# Varying a nanobody against a bacterial plasmid stabilization protein

The target was a plasmid stabilization protein from bacteria.

Target sequence: MSYRIELRPAAVRALKKIDHQDRDRIRGAIALLGENPRPPGAKALQGRDGLRVRVGNYRIIYTIDDDVLVIAVVTLGHRRDVYGR

Starting nanobody, numbered sequentially along the chain: QVQLQESGGGLVQPGGSLRLSCAASGFTSNLFRMSWVRQAPGEGREWVSGIDWAIDVPDYADSVKGRFTIARDNVKNTLYLLMDSLKSDDTAVYYCAKFPFFGSVSDIDGADSWGQGTQVTVSS

Folding the sequences together gives this model.
């Protein structure tokens, strides 16, 4: 089952700032979420809707809408950005 | 169904300028990349420039850096290539092509949609 992926504005801004090689890796990880929205490494966020997955030194924050088969990539962050998004 | 249609080609003198357009329709999301690919007579196809549609990040082949500018209009669903300082070896058929969100756009075999091409001829 394949989900449609949308990037929210914060994710777009984050992707623009990321180095080309890391951006390609993150882009691939986002595409794979469309095929498997809940991979083994995905973890639920505390206190809000959504999940996170780790890609290298980055975390992808996203939500899943199973009714319309949509994944919204909410934001991305470097793992050294330790203050909890 | 994605459809791509190029326009704006023509005959121009060396040092001249042209603007190519690629009208696009049938997109169901903005998670893809678009490129200009050219083919000179008797040559293989050469990637010229690309743009990540969702994040509006351009990239260029070294042979055209500083002379060509890629842009997209997200309202009109149109891709542009502004070509300045044209040289005779820029003579080619120019195609617009759509690529999936991931993968390298320099591997032109990865394109999932192609336009029919527009001829650019740079001749004195």
């Amino acid at each position: 089952m394949s989900y449609r992926i949308e990037l929210r504005p914060a994710a777009v801004r984050a992707l623009k700032k990321i180095d080309h090689q890391d951006r390609d890796r993150i882009r691939g990880a986002i595409a794979l979420l469309g095929e498997n929205p809940r991979p083994p490494g995905a973890k639920a966020l505390q206190g809000r809707d959504g999940l996170r997955v780790r890609v290298g030194n980055y975390r992808i924050i996203y939500t899943i809408d199973d009714d319309v088969l949509v994944i919204a990539v909410v934001t991305l962050g470097h793992r050294r950005d330790v203050y909890g998004r | 169904q994605v459809q791509l249609q190029e326009s704006g080609g023509g005959l121009v003198q060396p040092g001249g300028s042209l603007r190519l357009s690629c009208a696009a329709s049938g997109f169901t999301s903005n998670l893809f990349r678009m490129s200009w690919v050219r083919q000179a007579p008797g040559e293989g196809r050469e990637w010229v420039s690309g743009i990540d549609w969702a994040i509006d990040v351009p990239d260029y082949a070294d042979s055209v850096k500083g002379r060509f500018t890629i842009a997209r209009d997200n309202v009109k669903n149109t891709l542009y290539l502004l070509m300045d300082s044209l040289k005779s070896d820029d003579t080619a058929v120019y195609y617009c092509a759509k690529f999936p969100f991931f993968g390298s756009v320099s591997d032109i075999d990865g394109a999932d949609s192609w336009g029919q091409g527009t001829q650019v001829t740079v001749s004195s």

All structures and outcomes here are computed predictions, and real binding may differ.

## Round 1: R33E/D52W

The double mutation R33E/D52W ranked lower than the start, which remained the working design. The nanobody's Arg33, in CDR1, had sat near a like charge, target Arg27, while Asp52 in CDR2 formed a salt bridge with that same arginine. The variant could not be placed reliably on the target. Losing the bridge may have outweighed any relief from repulsion, though neither mutation was tested alone.

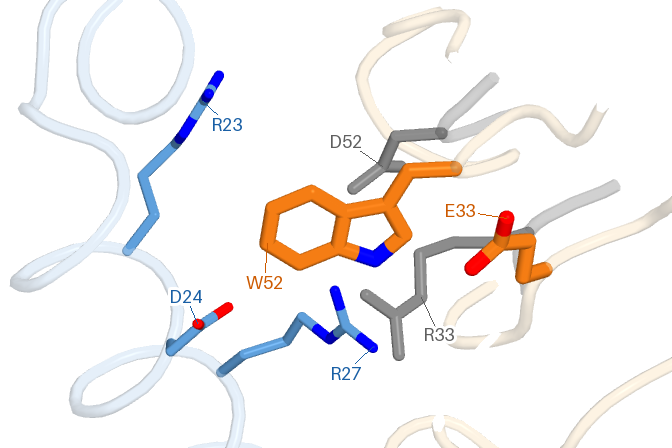
R33E/D52W with old side chains in gray, new ones in orange, and target Arg23, Asp24 and Arg27 in blue. These views use one predicted model apiece and draw its polar contacts as dashes; only those that persist from model to model count as bonds in the text.

## Round 2: D52G/I55F

D52G/I55F was predicted to impair binding and was dropped. Glycine removed the acid that paired with target Arg27, and phenylalanine put a bulky ring where Ile55, also in CDR2, had rested against Val12 and Leu15 on a target helix. No dependable binding arrangement emerged, and either change could have been responsible.

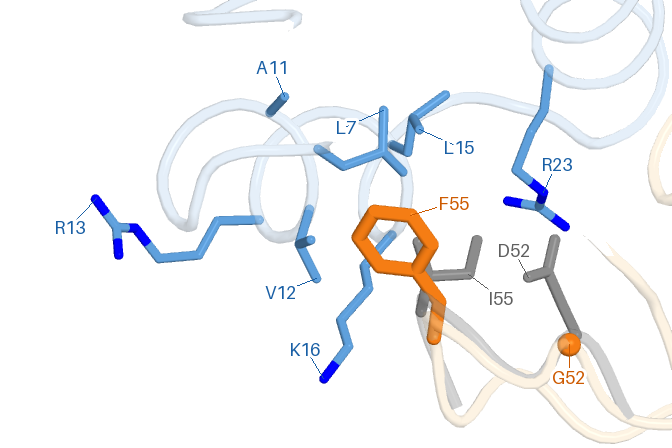
D52G/I55F laid onto the earlier design's pose, with target residues including Val12, Leu15 and Lys16.

## Round 3: F102R

The calculation favored F102R, and it entered the working design. In CDR3, Phe102 had touched only target Ala31, whereas Arg102 reached both Ala31 and Leu32. Arginine can lay its flexible carbon chain along a surface while keeping its charged tip in water, which may have suited this spot better than a rigid ring.

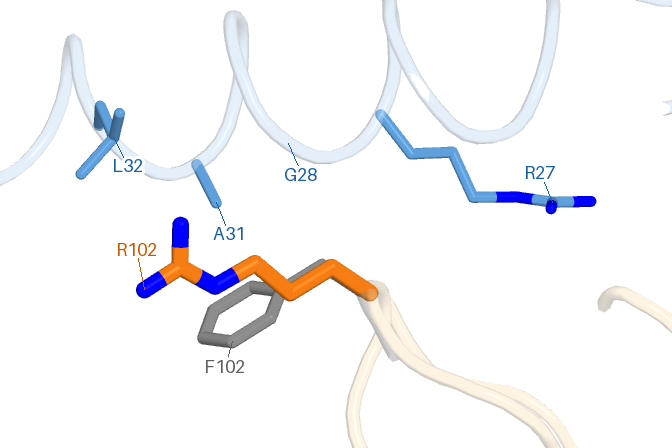
F102R beside target Arg27, Gly28, Ala31 and Leu32.

## Round 4: R102L

With R102L, the modelled interaction got weaker, so arginine stayed. Leucine gave up the contacts with target Ala31 and Leu32 and lay against Gly28 instead. Two hydrophobic residues had now trailed arginine, suggesting that greasiness alone earned little at this position.

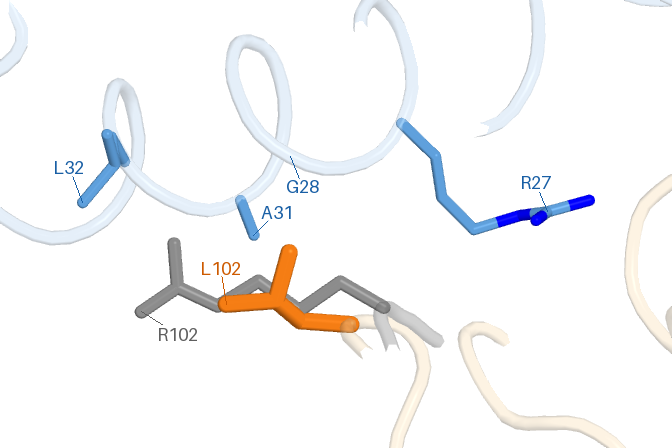
R102L with target Gly28, Ala31 and Leu32.

## Round 5: I55Q

I55Q ranked far lower than the working design. The nanobody's Ile55 had been nestled against target Val12, Leu15 and Lys16, and with glutamine the complex became uncertain. A polar amide needs hydrogen-bond partners, which the valine and leucine side chains cannot supply, so it was probably a poor match.

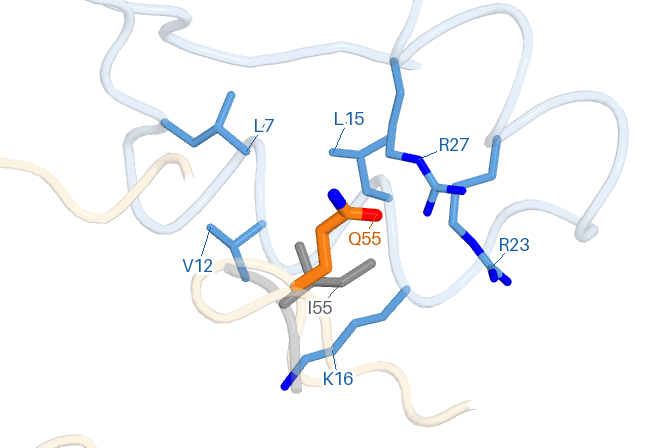
I55Q near target Val12, Leu15 and Lys16.

## Round 6: I55W

At the same position, I55W was disfavored by the calculation. Isoleucine's contacts with target Val12, Leu15 and Lys16 gave way to a complex with no trustworthy arrangement. Tryptophan is largely hydrophobic, so its size and flat shape were the likelier problem. Ile55 was kept.

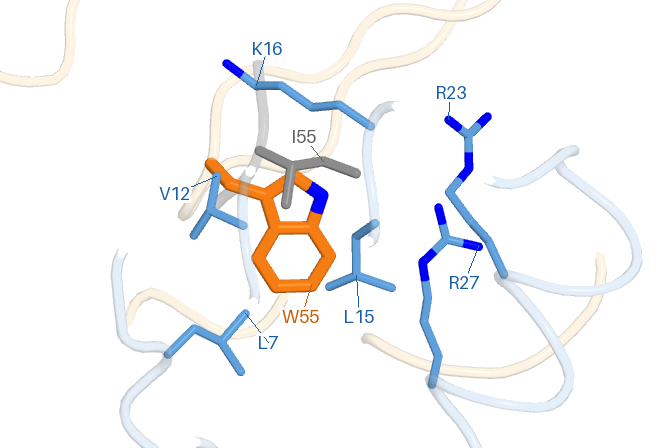
I55W with target Leu7, Val12, Leu15 and Lys16.

## Round 7: F101W

F101W was predicted to improve binding and joined Arg102 in the working design. Phe101 in CDR3 had leaned on target Arg27 and Ile30. Tryptophan kept both and extended to Leu7 on a strand and Leu15 on a helix. Its larger double ring apparently spanned a mostly hydrophobic patch that phenylalanine had only partly covered.

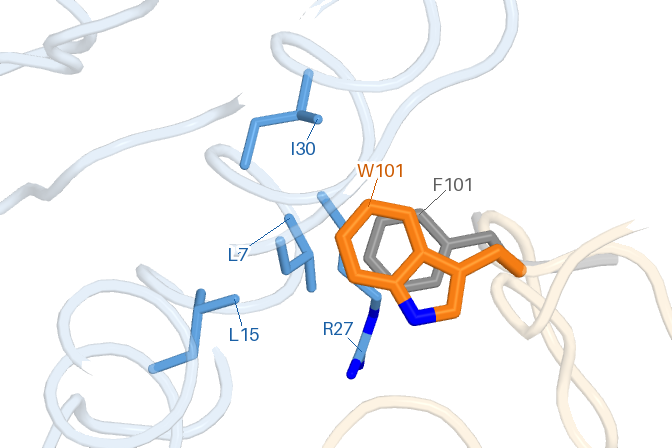
F101W among target Leu7, Leu15, Arg27 and Ile30.

## Round 8: W101E

The modelled interaction became much weaker with W101E, and tryptophan was retained. Glutamate made a backbone hydrogen bond to target Arg27 and touched Arg27 and Ala31, but lost Leu7, Leu15 and Ile30. Elsewhere, the nanobody's Leu31 and Ile55 gained contacts while its Val57 left target Lys16. Those gains seemingly could not replace a large ring on nonpolar side chains.

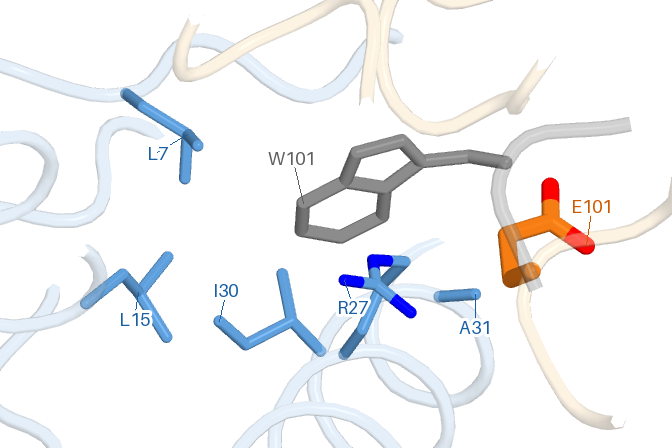
W101E with target Leu7, Leu15, Arg27, Ile30 and Ala31.

## Round 9: I55Y

The calculation strongly disfavored I55Y. Isoleucine had sat against target Val12 and Leu15, while the tyrosine variant found no convincing placement. Together with the tryptophan result, this suggested that the site accommodated a compact aliphatic side chain more readily than an aromatic one.

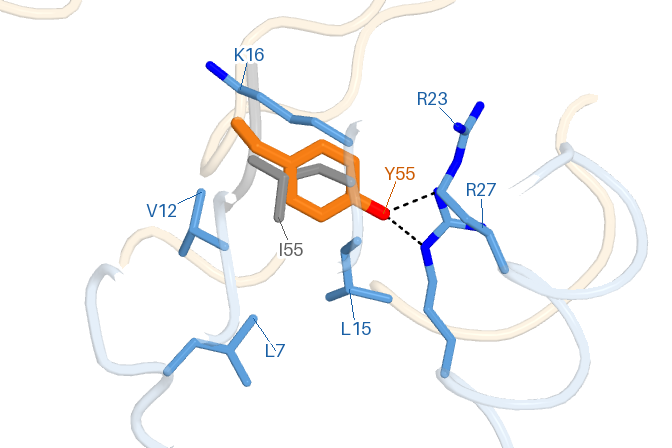
I55Y alongside target Val12, Leu15 and Lys16.

## Round 10: D56T

D56T ranked lower and was set aside. Asp56 in CDR2 had only grazed target Lys16, and threonine made no consistent contact at all. A loose attraction between the acid and the lysine may have been lost, but so faint a contact was thin evidence.

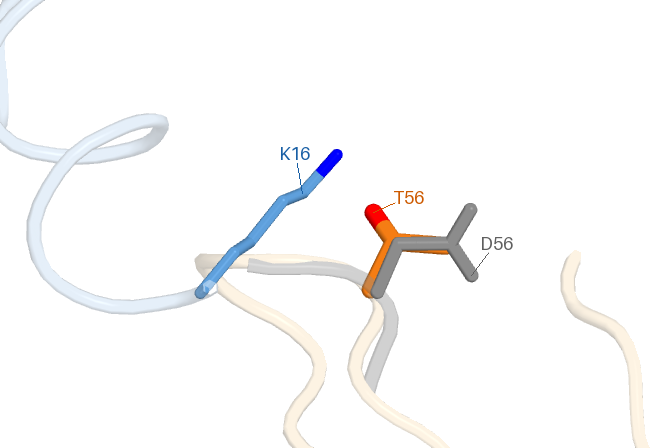
D56T and target Lys16.

## Round 11: L31D/W101D

Together, L31D/W101D were predicted to impair binding severely. Leu31 in CDR1 had covered the target's strand residues Ile5 and Leu7, and Trp101 had covered target Leu7, Leu15, Arg27 and Ile30. With two aspartates, the nanobody had no well-defined position. Burying charges against nonpolar surface is costly, a plausible cause, although each mutation's share was unknown.

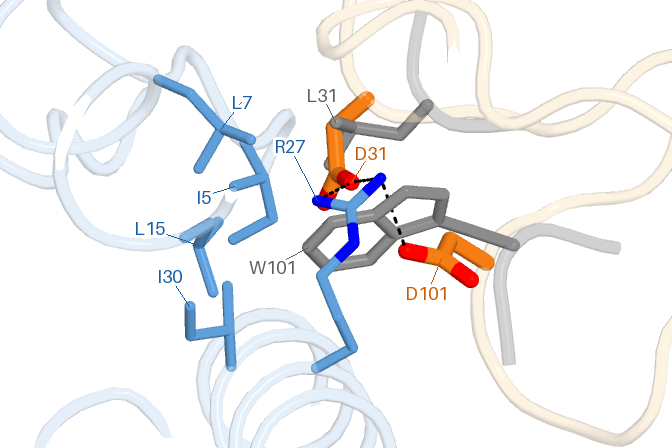
L31D/W101D with target Ile5, Leu7, Leu15, Arg27 and Ile30.

## Round 12: P100G

P100G weakened the modelled interaction, so proline remained. Neither residue made lasting contact with the target, leaving the result unexplained by contacts. Proline restricts the backbone and glycine frees it, so Pro100 perhaps helped hold CDR3 in shape next to Trp101.

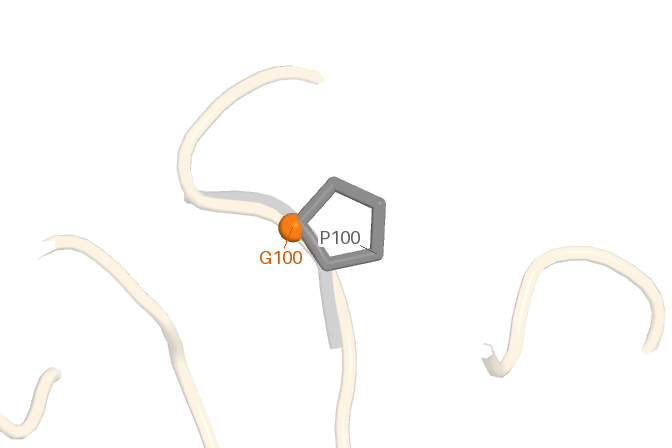
P100G, with no target residue near enough to be drawn.

## Round 13: L31F

L31F was disfavored, and leucine stayed. Phenylalanine kept target Ile5 and Leu7 and added Arg27, Ile30 and Ala31, but the nanobody shifted. Its Asn30 gained a hydrogen bond to the backbone of target Leu7, while Trp101 lost target Leu7 and Leu15, and Val57 lost target Lys16. The new ring may have competed with Trp101 for the same surface, so that a local gain became a net loss.

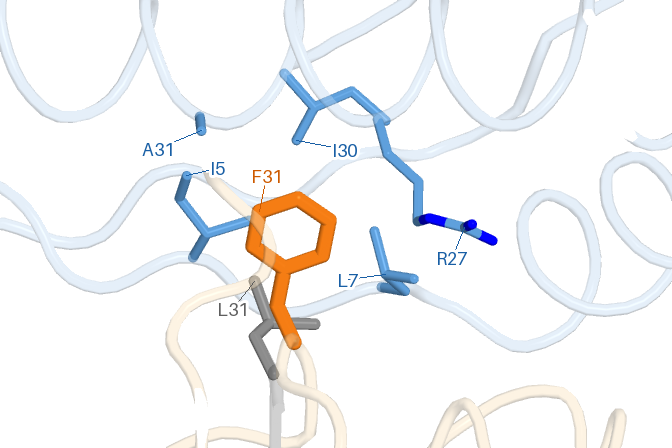
L31F among target Ile5, Leu7, Arg27, Ile30 and Ala31.

## Round 14: W101Q

W101Q ranked far below the working design. Glutamine touched only target Ala31, abandoning all of tryptophan's partners. The nanobody's Ser29 and Asn30 gained hydrogen bonds to the backbone of target Ile5 and Leu7, while Val57 and Arg102 lost their contacts with target Lys16 and Gly28, respectively. Since a neutral amide also fared badly, the missing ring probably mattered beyond glutamate's charge in round 8.

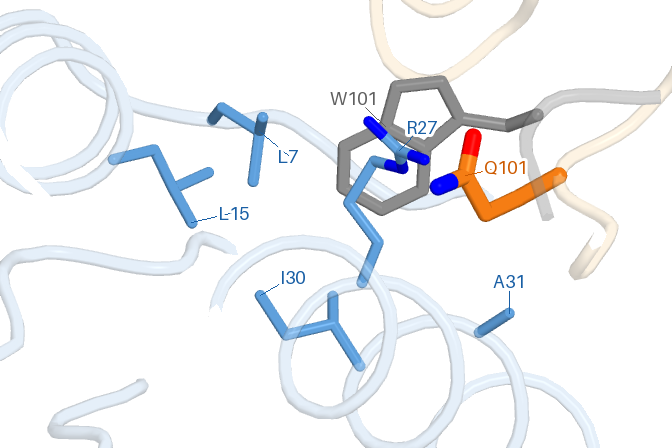
W101Q with target Leu7, Leu15, Arg27, Ile30 and Ala31.

## Round 15: R33I/R102S

With R33I/R102S the modelled interaction got stronger, and both mutations were carried forward alongside Trp101. Ile33 merely brushed target Arg27, but it removed the positive charge that Arg33 had held nearby. Arg102, by then resting on target Gly28 and Ala31, became a serine that only skimmed those residues and Arg27.

With no firm contact gained, reduced repulsion near target Arg27 was a reasonable explanation. The mutations came as a pair, however, so neither could be credited alone.

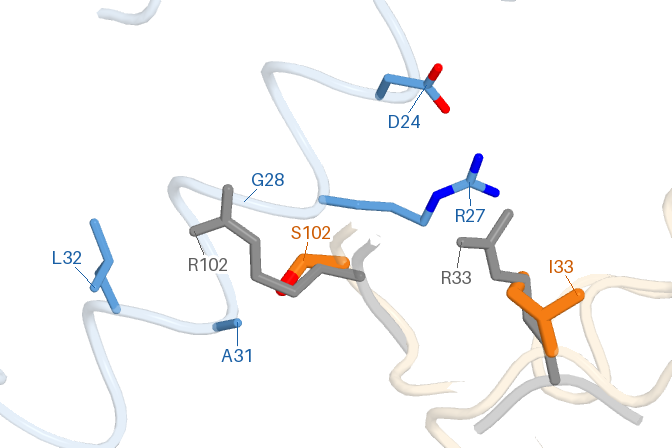
R33I/R102S near target Asp24, Arg27, Gly28, Ala31 and Leu32.

## Round 16: W101Q

Repeated in the new working design, W101Q was again heavily disfavored. Trp101 had contacted target Leu7, Leu15, Arg27 and Ile30 and now also made a backbone hydrogen bond to Arg27. The glutamine variant could not be positioned with confidence, suggesting that the interface still depended on the ring.

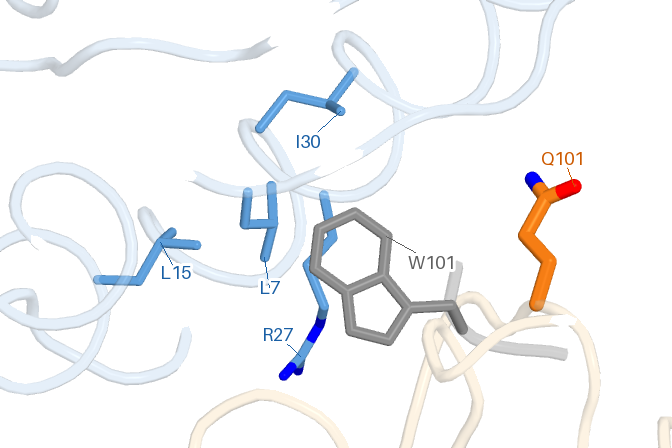
W101Q laid onto the earlier design's pose, with target Leu7, Leu15, Arg27 and Ile30.

## Round 17: I33Y/W101D

I33Y/W101D was predicted to impair binding greatly. Tyrosine replaced a residue in only glancing contact with target Arg27, aspartate replaced the broadly engaged Trp101, and no reliable complex resulted. Losing tryptophan was the likelier cause given earlier rounds, but tyrosine's own effect could not be separated.

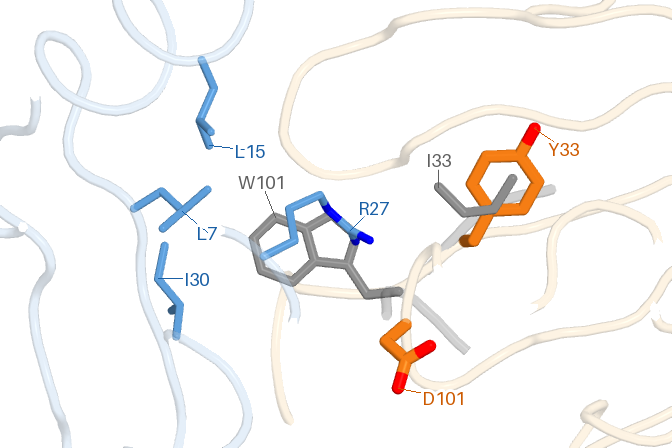
I33Y/W101D with target Leu7, Leu15, Arg27 and Ile30.

## Round 18: L31F/I55L

The pair L31F/I55L ranked far lower and was discarded. Both positions kept their target partners, Ile5 and Leu7 for Phe31, and Val12 and Leu15 for Leu55. However, the nanobody's Trp101 lost target Leu15, as it had with L31F alone. That hinted at a disturbed fit, though the contacts did not fully explain so large a drop.

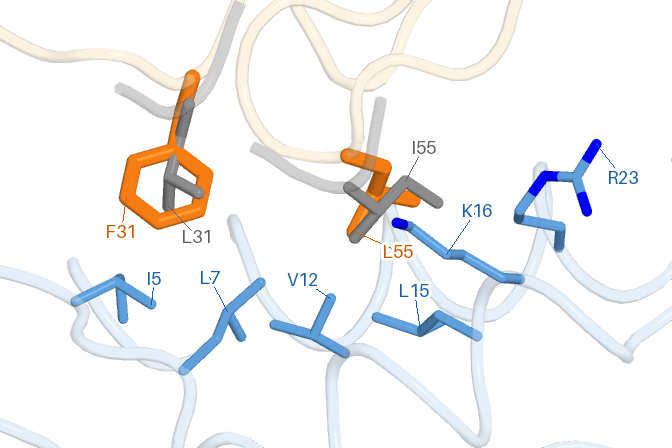
L31F/I55L beside target Ile5, Leu7, Val12 and Leu15.

## Round 19: I55V

I55V gave a weaker modelled interaction, so isoleucine was kept. Valine, shorter by one carbon, held on to target Leu15 but traded Val12 for Lys16. The nanobody's Val57 and Asp59 picked up target Arg23 and His20, respectively, which apparently did not make up for the lost hydrophobic contact.

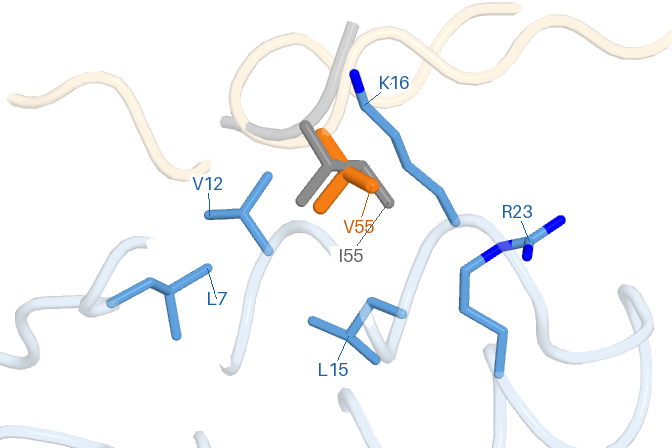
I55V with target Val12, Leu15, Lys16 and Arg23.

## The final design

The best design overall came from round 15 and differed from the start by R33I/F101W/F102S. It ranked far higher than the starting nanobody, and its interface was predicted with confidence.

Final sequence: QVQLQESGGGLVQPGGSLRLSCAASGFTSNLFIMSWVRQAPGEGREWVSGIDWAIDVPDYADSVKGRFTIARDNVKNTLYLLMDSLKSDDTAVYYCAKFPWSGSVSDIDGADSWGQGTQVTVSS

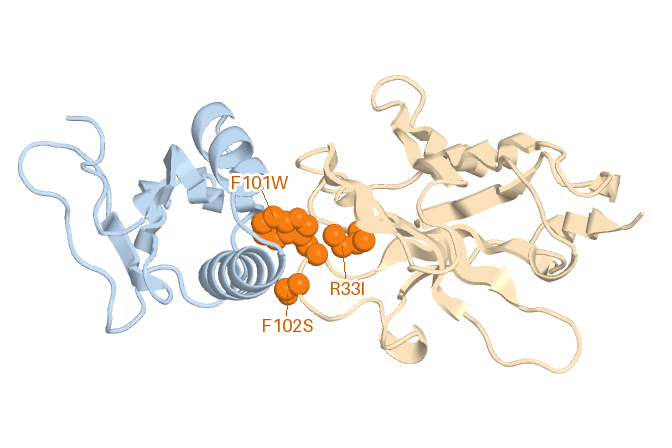
The whole final complex, with the target in pale blue, the nanobody in pale orange and side chains that differ from the start as orange spheres.

## What this target wants from a binder

The predictions favored three well-fitted hydrophobic side chains on the nanobody. Tryptophan was preferred at position 101, spanning target Leu7, Leu15, Arg27 and Ile30. Isoleucine was preferred at 55, against target Val12 and Leu15, and leucine at 31, against target Ile5 and Leu7. Beside them, the nanobody's Val57 rested on target Lys16.

Around target Arg27, the favored design kept the salt bridge from Asp52 and carried uncharged residues at 33 and 102, a benefit seen only as a pair. The calculation also preferred keeping Asp56 and Pro100, despite their having little or no direct contact.

The predictions argued against acids or glutamine at 101, against aromatic, polar or shorter side chains at 55, and against phenylalanine at 31. Added contacts did not rescue any variant that pulled Trp101 or position 55 away from its hydrophobic partners.